# Designing a minibinder against a putative Fis-like DNA-binding protein

The target was a bacterial putative Fis-like DNA-binding protein.

Target sequence: MLTKECPLGGQLTNPQVSETQTLRDSVERSMNNYFAHLDGQDVTDVYDMVLSEVEAPLLETVMAYVKGNQTKASVLLGLNRGTLRKKLKQYGLL

Starting minibinder: SIARLQKIKPTFLFLLVLASEEPAAQKNPAIMREIEAIMRENNALDLSSPSAARRLKSLIRRAYRLEKKAGSSESILRGMKMLEAQV

Co-folded model of the target and the binder:
Amino acid sequence: MLTKECPLGGQLTNPQVSETQTLRDSVERSMNNYFAHLDGQDVTDVYDMVLSEVEAPLLETVMAYVKGNQTKASVLLGLNRGTLRKKLKQYGLL
Amino acid sequence: SIARLQKIKPTFLFLLVLASEEPAAQKNPAIMREIEAIMRENNALDLSSPSAARRLKSLIRRAYRLEKKAGSSESILRGMKMLEAQV
Repeated sequence: MLTKECPLGGQLTNPQVSETQTLRDSVERSMNNYFAHLDGQDVTDVYDMVLSEVEAPLLETVMAYVKGNQTKASVLLGLNRGTLRKKLKQYGLL
Repeated sequence: SIARLQKIKPTFLFLLVLASEEPAAQKNPAIMREIEAIMRENNALDLSSPSAARRLKSLIRRAYRLEKKAGSSESILRGMKMLEAQV
């Protein structure tokens, strides 16, 4: 049997030259790794922890795209201005 | 306060996991070993200890320097700086 797999952790075991990874796959893998590294410790508020790690780069990228225009950012994101400003302050992006 | 540290400690572990999945960190075994040691020290940190905040801040600073050397993304580095400031 001809195998295109490699024993390396670099995914040489498939014939693709590029990695196919969605945001959903990335979150799933990161969470599984996180739970493994917790080593049995109890944690709470994981929902907010994970969402804030996604929300921060989303807001940062959108603000760069609109060159700091909070009105344009609020429209693009579908958030009212007050909510957007609160989140920007929360993440140190003001 | 101990409540603040109780949020920062698990979030720091999460950031370390996210950083370890970036290609640069995975390609340098020496840095990965130091990051794994930081993860173990973080997991073992007793948040009721009077030195907990100082030790947690020190761990975050060590991780930041290693991740910056490894070429980690600005998102990761900014996240670590924000956590350090919260301690």

Every structure and binding outcome here was computed, and none was measured.

Candidate 1. The swaps were V17W and E36L, and the predicted hold on the target became far looser than the starting design's. In that parent, Val17 on the binder's first helix sat against target Asn33, Tyr34 and His37, while Glu36 on helix 3 had no lasting contact. The candidate could not be placed reliably on the target. Tryptophan may have been too bulky for valine's space, though its effect was not isolated.

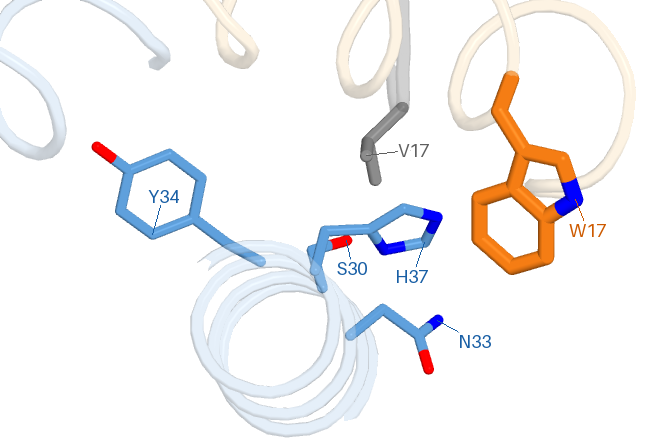
V17W beside target Ser30, Asn33, Tyr34 and His37, with the old side chain in gray, the new one in orange and target residues in blue. In every panel, a dashed line is a polar contact in that particular model; the text counts only contacts that most of the models share.

Candidate 2. With T11I and F14N in place, predicted binding was far worse than the parent's. On helix 1, Thr11 had rested on target Met49, and Phe14 had nestled among target Met31, Tyr34, Met49, Val50 and Glu53. No dependable bound arrangement emerged after the swaps. The likelier cause was trading a large aromatic ring for a small polar amide in a mostly hydrophobic pocket.

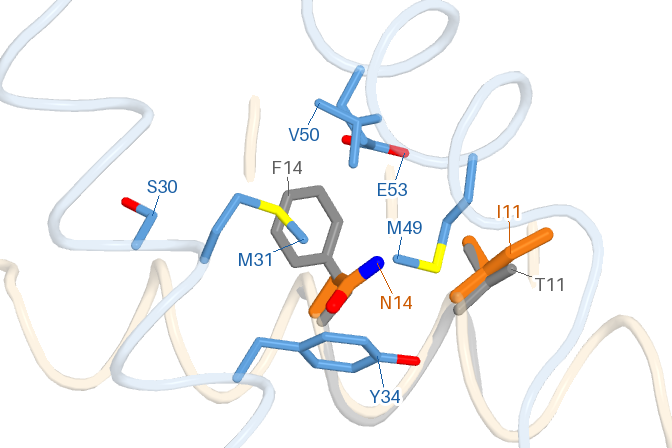
F14N and T11I, overlaid on the parent's pose, with target Met31, Tyr34, Met49, Val50 and Glu53.

Candidate 3. The K27S and E74R variant was predicted to bind more tightly, and it became the parent. Binder position 27, on helix 2, had no regular partner before or after. On helix 5, Glu74 had also lacked one, but Arg74 formed a salt bridge with target Glu60. Reversing the charge near that acid plausibly helped, even as binder Leu15 lost touch with target Glu53.

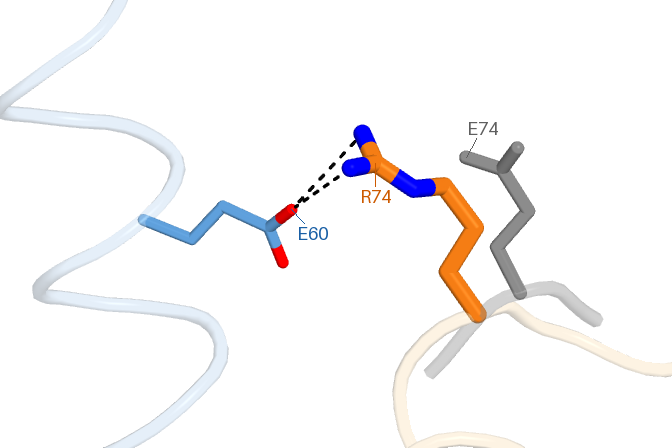
E74R with target Glu60.

Candidate 4. Swapping in T11S and V17N made the modelled grip far looser. Without threonine's methyl group, binder Ser11 only grazed target Met49. Binder Asn17 kept valine's contacts with target Asn33 and Tyr34 and added a hydrogen bond to the Ser30 backbone, but gave up His37. The new bond apparently could not make up for the lost nonpolar packing.

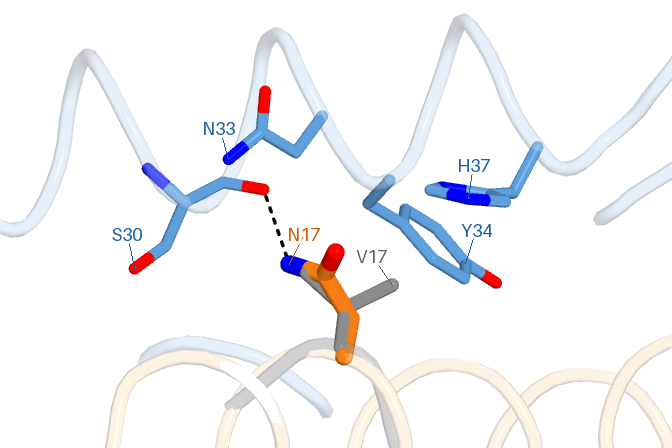
V17N with target Ser30, Asn33, Tyr34 and His37.

Candidate 5. With F14G and E21D, the binder was expected to engage the target far less well than the parent. Its Phe14 had filled the pocket around target Met31 and Val50, and its Glu21, further along helix 1, had hydrogen-bonded to target Ser30 and Asn33. The candidate's placement was too uncertain to assign contacts. Glycine probably emptied the pocket and may have destabilized the helix, while aspartate offered less reach than glutamate.

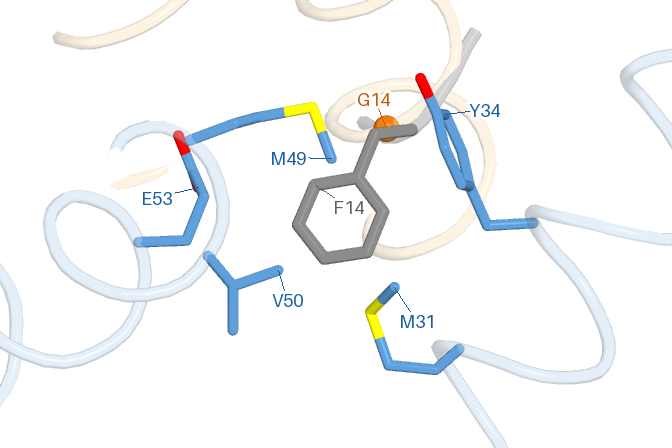
F14G with target Met31, Tyr34, Met49, Val50 and Glu53.

Candidate 6. The variant carrying S72E and I76A had tighter computed binding and took over as parent. Neither binder position, 72 in a loop or 76 in helix 5, touched the target consistently before or after. Elsewhere, binder Leu15 returned to target Glu53, and binder Asn43 lost its hydrogen bond to the backbone of target His37. These shifts did not explain the gain.

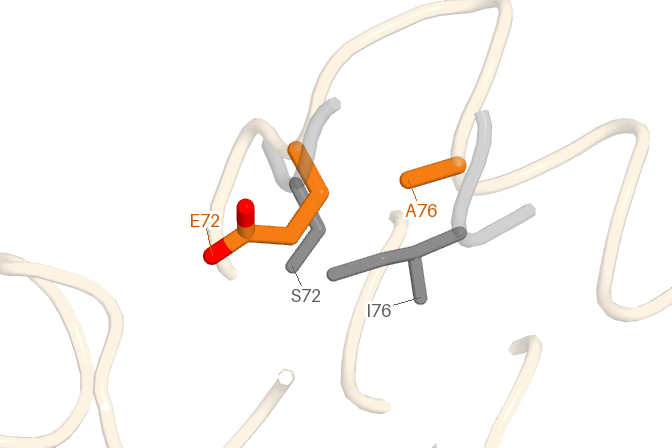
S72E and I76A, with no target residue near enough to draw.

Candidate 7. The swaps were L13K and R55K, and the predicted hold weakened greatly. Leu13 on helix 1 had lain against target Tyr34, His37 and Leu38. Lysine dropped Leu38 and hydrogen-bonded to target Gln41 and the His37 backbone, while binder Asn43 lost its own bond to Gln41. Position 55 on helix 4 stayed out of the interface, so the loss of leucine's hydrophobic fit seemed the likelier cause.

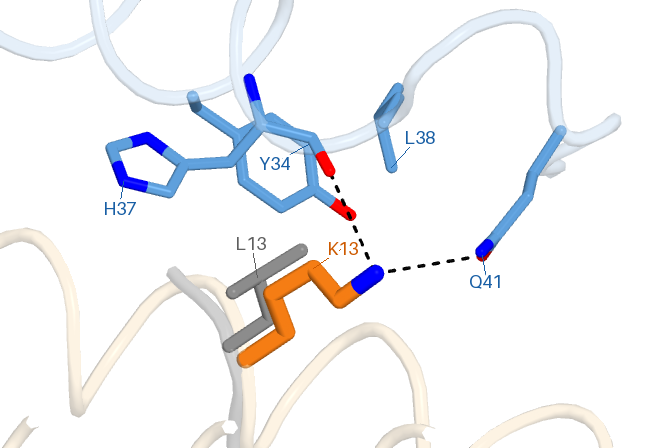
L13K with target Tyr34, His37, Leu38 and Gln41.

Candidate 8. With V17F and E21D in place, modelled binding fell far below the parent's. Binder Phe17 touched target Tyr34 in addition to Asn33 and His37, valine's partners in this parent. Binder Asp21 abandoned target Ser30 and Asn33 for a hydrogen bond to Ser26 and a salt bridge with Arg29. Meanwhile, binder Pro10 traded its backbone hydrogen bond to target Tyr34 for simple packing, and binder Leu13 and Asn43 lost target Leu38 and Gln41, respectively. The larger ring may have nudged helix 1 out of its seat.

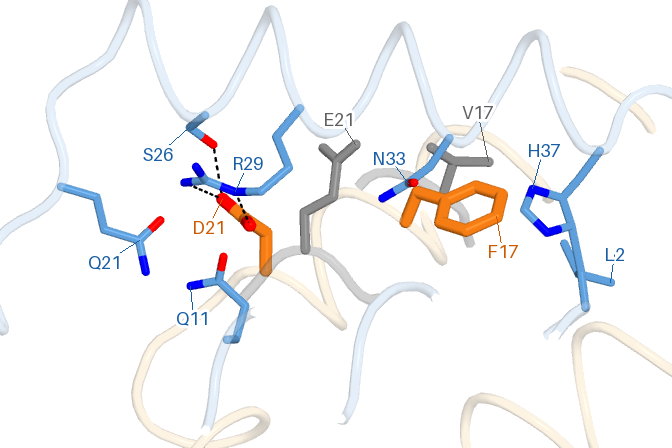
V17F and E21D with target residues including Ser26, Arg29, Asn33 and His37.

Candidate 9. The T11S and F14Y variant was predicted to bind less tightly than the parent. Binder Ser11 still leaned on target Met49, and Tyr14 kept all of phenylalanine's neighbors. Target Ser30 gained contact with binder Val17 but lost its hydrogen bond with binder Glu21. Tyrosine's hydroxyl may have been costly to bury in a greasy pocket, although the serine could also have contributed.

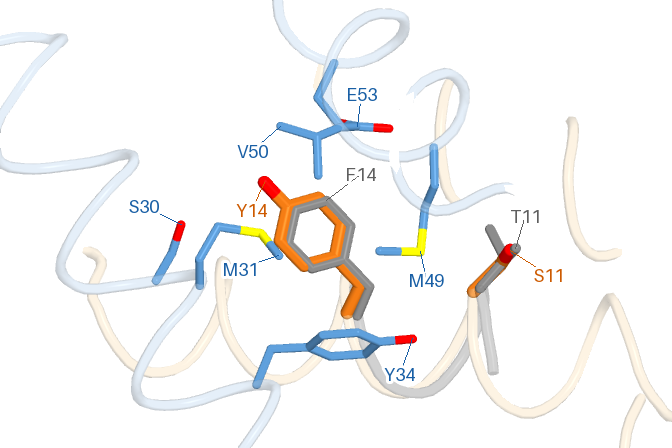
F14Y and T11S with target Ser30, Met31, Tyr34, Met49, Val50 and Glu53.

Candidate 10. Swapping in S75F and M82T, both on helix 5, loosened the computed grip. Phe75 settled onto target Pro57 and Glu60, which serine had only brushed, and binder Arg74 regained a salt bridge to Glu60 that had lapsed in the parent. However, Thr82 lost methionine's contacts with target Tyr91 and Gly92, and binder Arg78 and Leu15 came away from target Leu93 and Glu53, respectively. Methionine's long, flexible side chain may have helped anchor the target's C-terminal end.

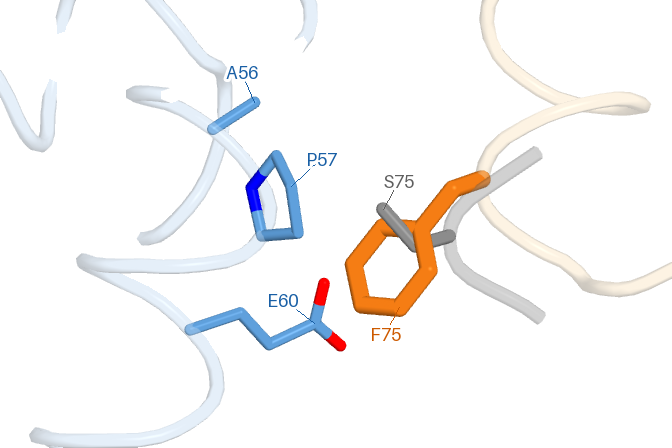
S75F with target Ala56, Pro57 and Glu60.

Candidate 11. With L13H and M39L, predicted engagement was far worse than the parent's. Binder Leu13 had fitted against target Tyr34, His37 and Leu38, whereas Met39 on helix 3 had only skimmed His37. No trustworthy complex emerged for the candidate. As with lysine earlier, a more polar side chain at position 13 was the main suspect.

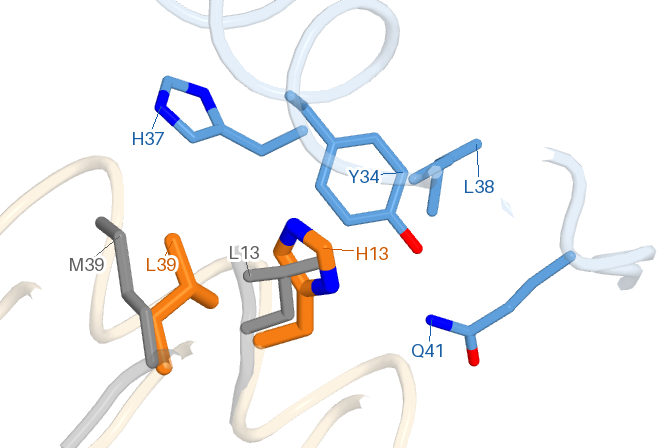
L13H and M39L with target Tyr34, His37, Leu38 and Gln41.

Candidate 12. The K7H and E21M variant was expected to bind about as tightly as the parent, which was kept. On helix 1, His7 lost lysine's salt bridge and hardly reached target Asp45. Binder Met21 replaced glutamate's hydrogen bonds with packing against target Arg29, Ser30 and Asn33. Either those polar links were dispensable, or the new packing offset their loss.

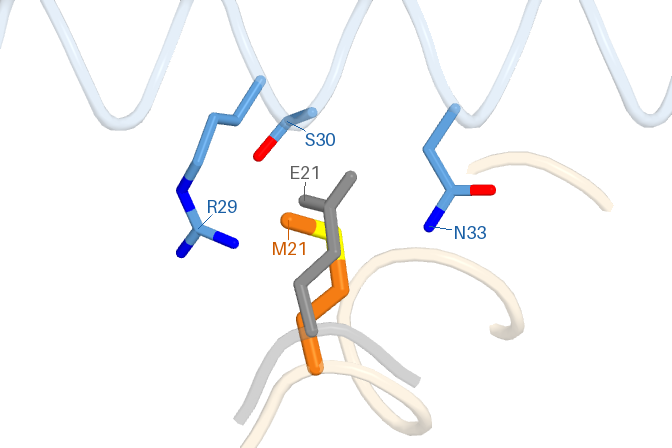
E21M with target Arg29, Ser30 and Asn33.

Candidate 13. The swaps were L15K and A19F, and the predicted hold tightened, making this the new parent. Leu15 on helix 1 had merely rested against target Glu53, whereas Lys15 formed a salt bridge with it. Binder position 19 had no stable contact as either alanine or phenylalanine. Giving the acid a positive partner was the simplest explanation, though an indirect effect of Phe19 remained possible.

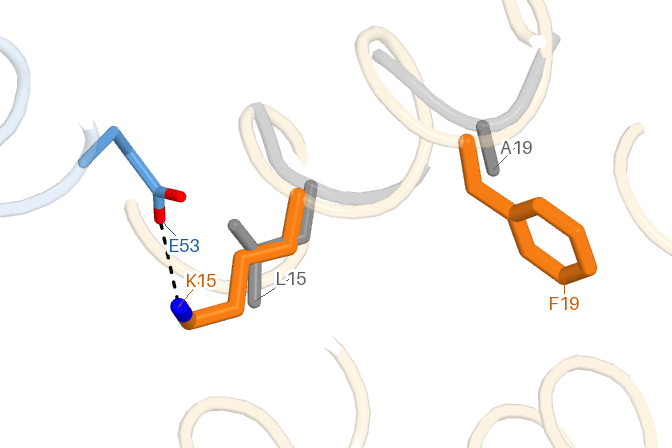
L15K and A19F with target Glu53.

Candidate 14. With R74N and S75N in place, modelled binding roughly matched the parent's, and neither swap was kept. Binder Asn74 only grazed target Glu60, as arginine had in this parent, and Asn75 lay on target Pro57 as serine had. The earlier Arg74 salt bridge was already absent, so there was probably little to lose.

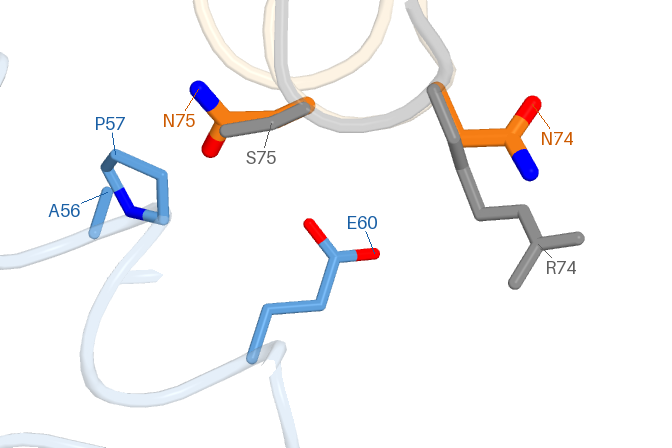
S75N and R74N with target Ala56, Pro57 and Glu60.

Candidate 15. The variant with E22S and R55K had about the same computed affinity as the parent and did not replace it. Glu22, in a binder loop, had faintly touched target Lys4, and serine let that contact go. Binder position 55 again had no partner. This result suggested that L13K, rather than R55K, had caused the drop in candidate 7.

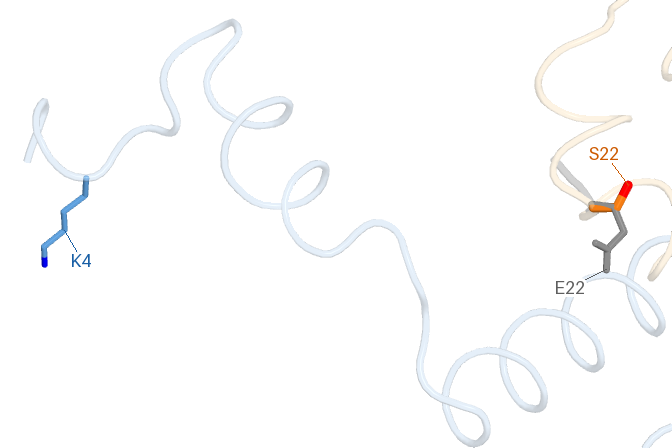
E22S with target Lys4.

Candidate 16. Swapping in L13S and R78K left the predicted hold far looser. In the parent, Leu13 had covered target Tyr34, His37 and Leu38, while Arg78 on helix 5 had formed a salt bridge with target Glu60 and leaned on Leu93. The candidate found no convincing position on the target. Because lysine preserved the charge and serine removed most of a hydrophobic side chain, L13S looked more damaging, though the two were not separated.

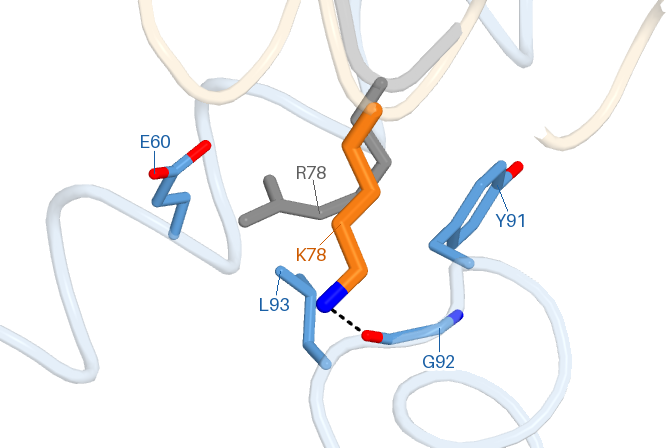
R78K with target Glu60, Tyr91, Gly92 and Leu93.

The best design overall was candidate 13, which carried L15K, A19F, K27S, S72E, E74R and I76A. It was predicted to bind far better than the starting design, and its interface was modelled with confidence.

Final sequence: SIARLQKIKPTFLFKLVLFSEEPAAQSNPAIMREIEAIMRENNALDLSSPSAARRLKSLIRRAYRLEKKAGESRSALRGMKMLEAQV

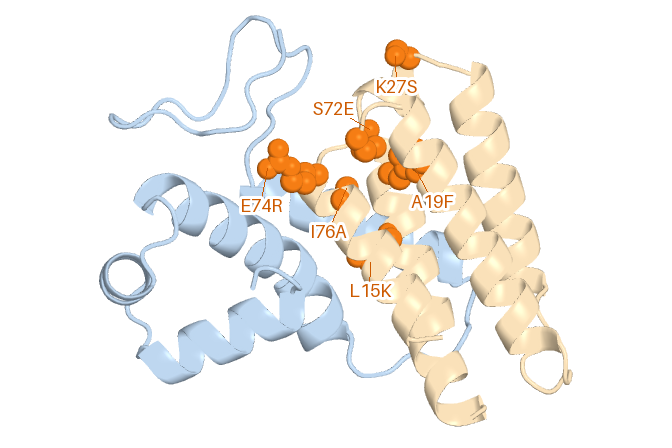
The whole final complex, with the target in pale blue, the binder in pale orange and side chains that differ from the start as orange spheres.

What did this target want from a binder? The predictions favored a closely fitted hydrophobic face on helix 1: Phe14 in the target pocket of Met31, Tyr34, Met49 and Val50, Leu13 against target Tyr34, His37 and Leu38, and a compact Val17 beside target Asn33. Binder Thr11 on target Met49 and the backbone bond from binder Pro10 to target Tyr34 supported that face.

Around it, the favored design met target acids with positive side chains, pairing binder Lys15 with Glu53, Arg78 with Glu60 and Lys7 with Asp45. It also kept the long, nonpolar Met82 against target Tyr91 and Gly92. Binder positions 7, 21, 22, 55, 74 and 75 each tolerated at least one alternative.

The predictions argued against polar residues at binder position 13, smaller or more polar ones at 14, and bulky or polar ones at 17, with the caveat that every swap was tried in a pair. Extra hydrogen bonds did not rescue predicted binding when that central hydrophobic fit was disturbed.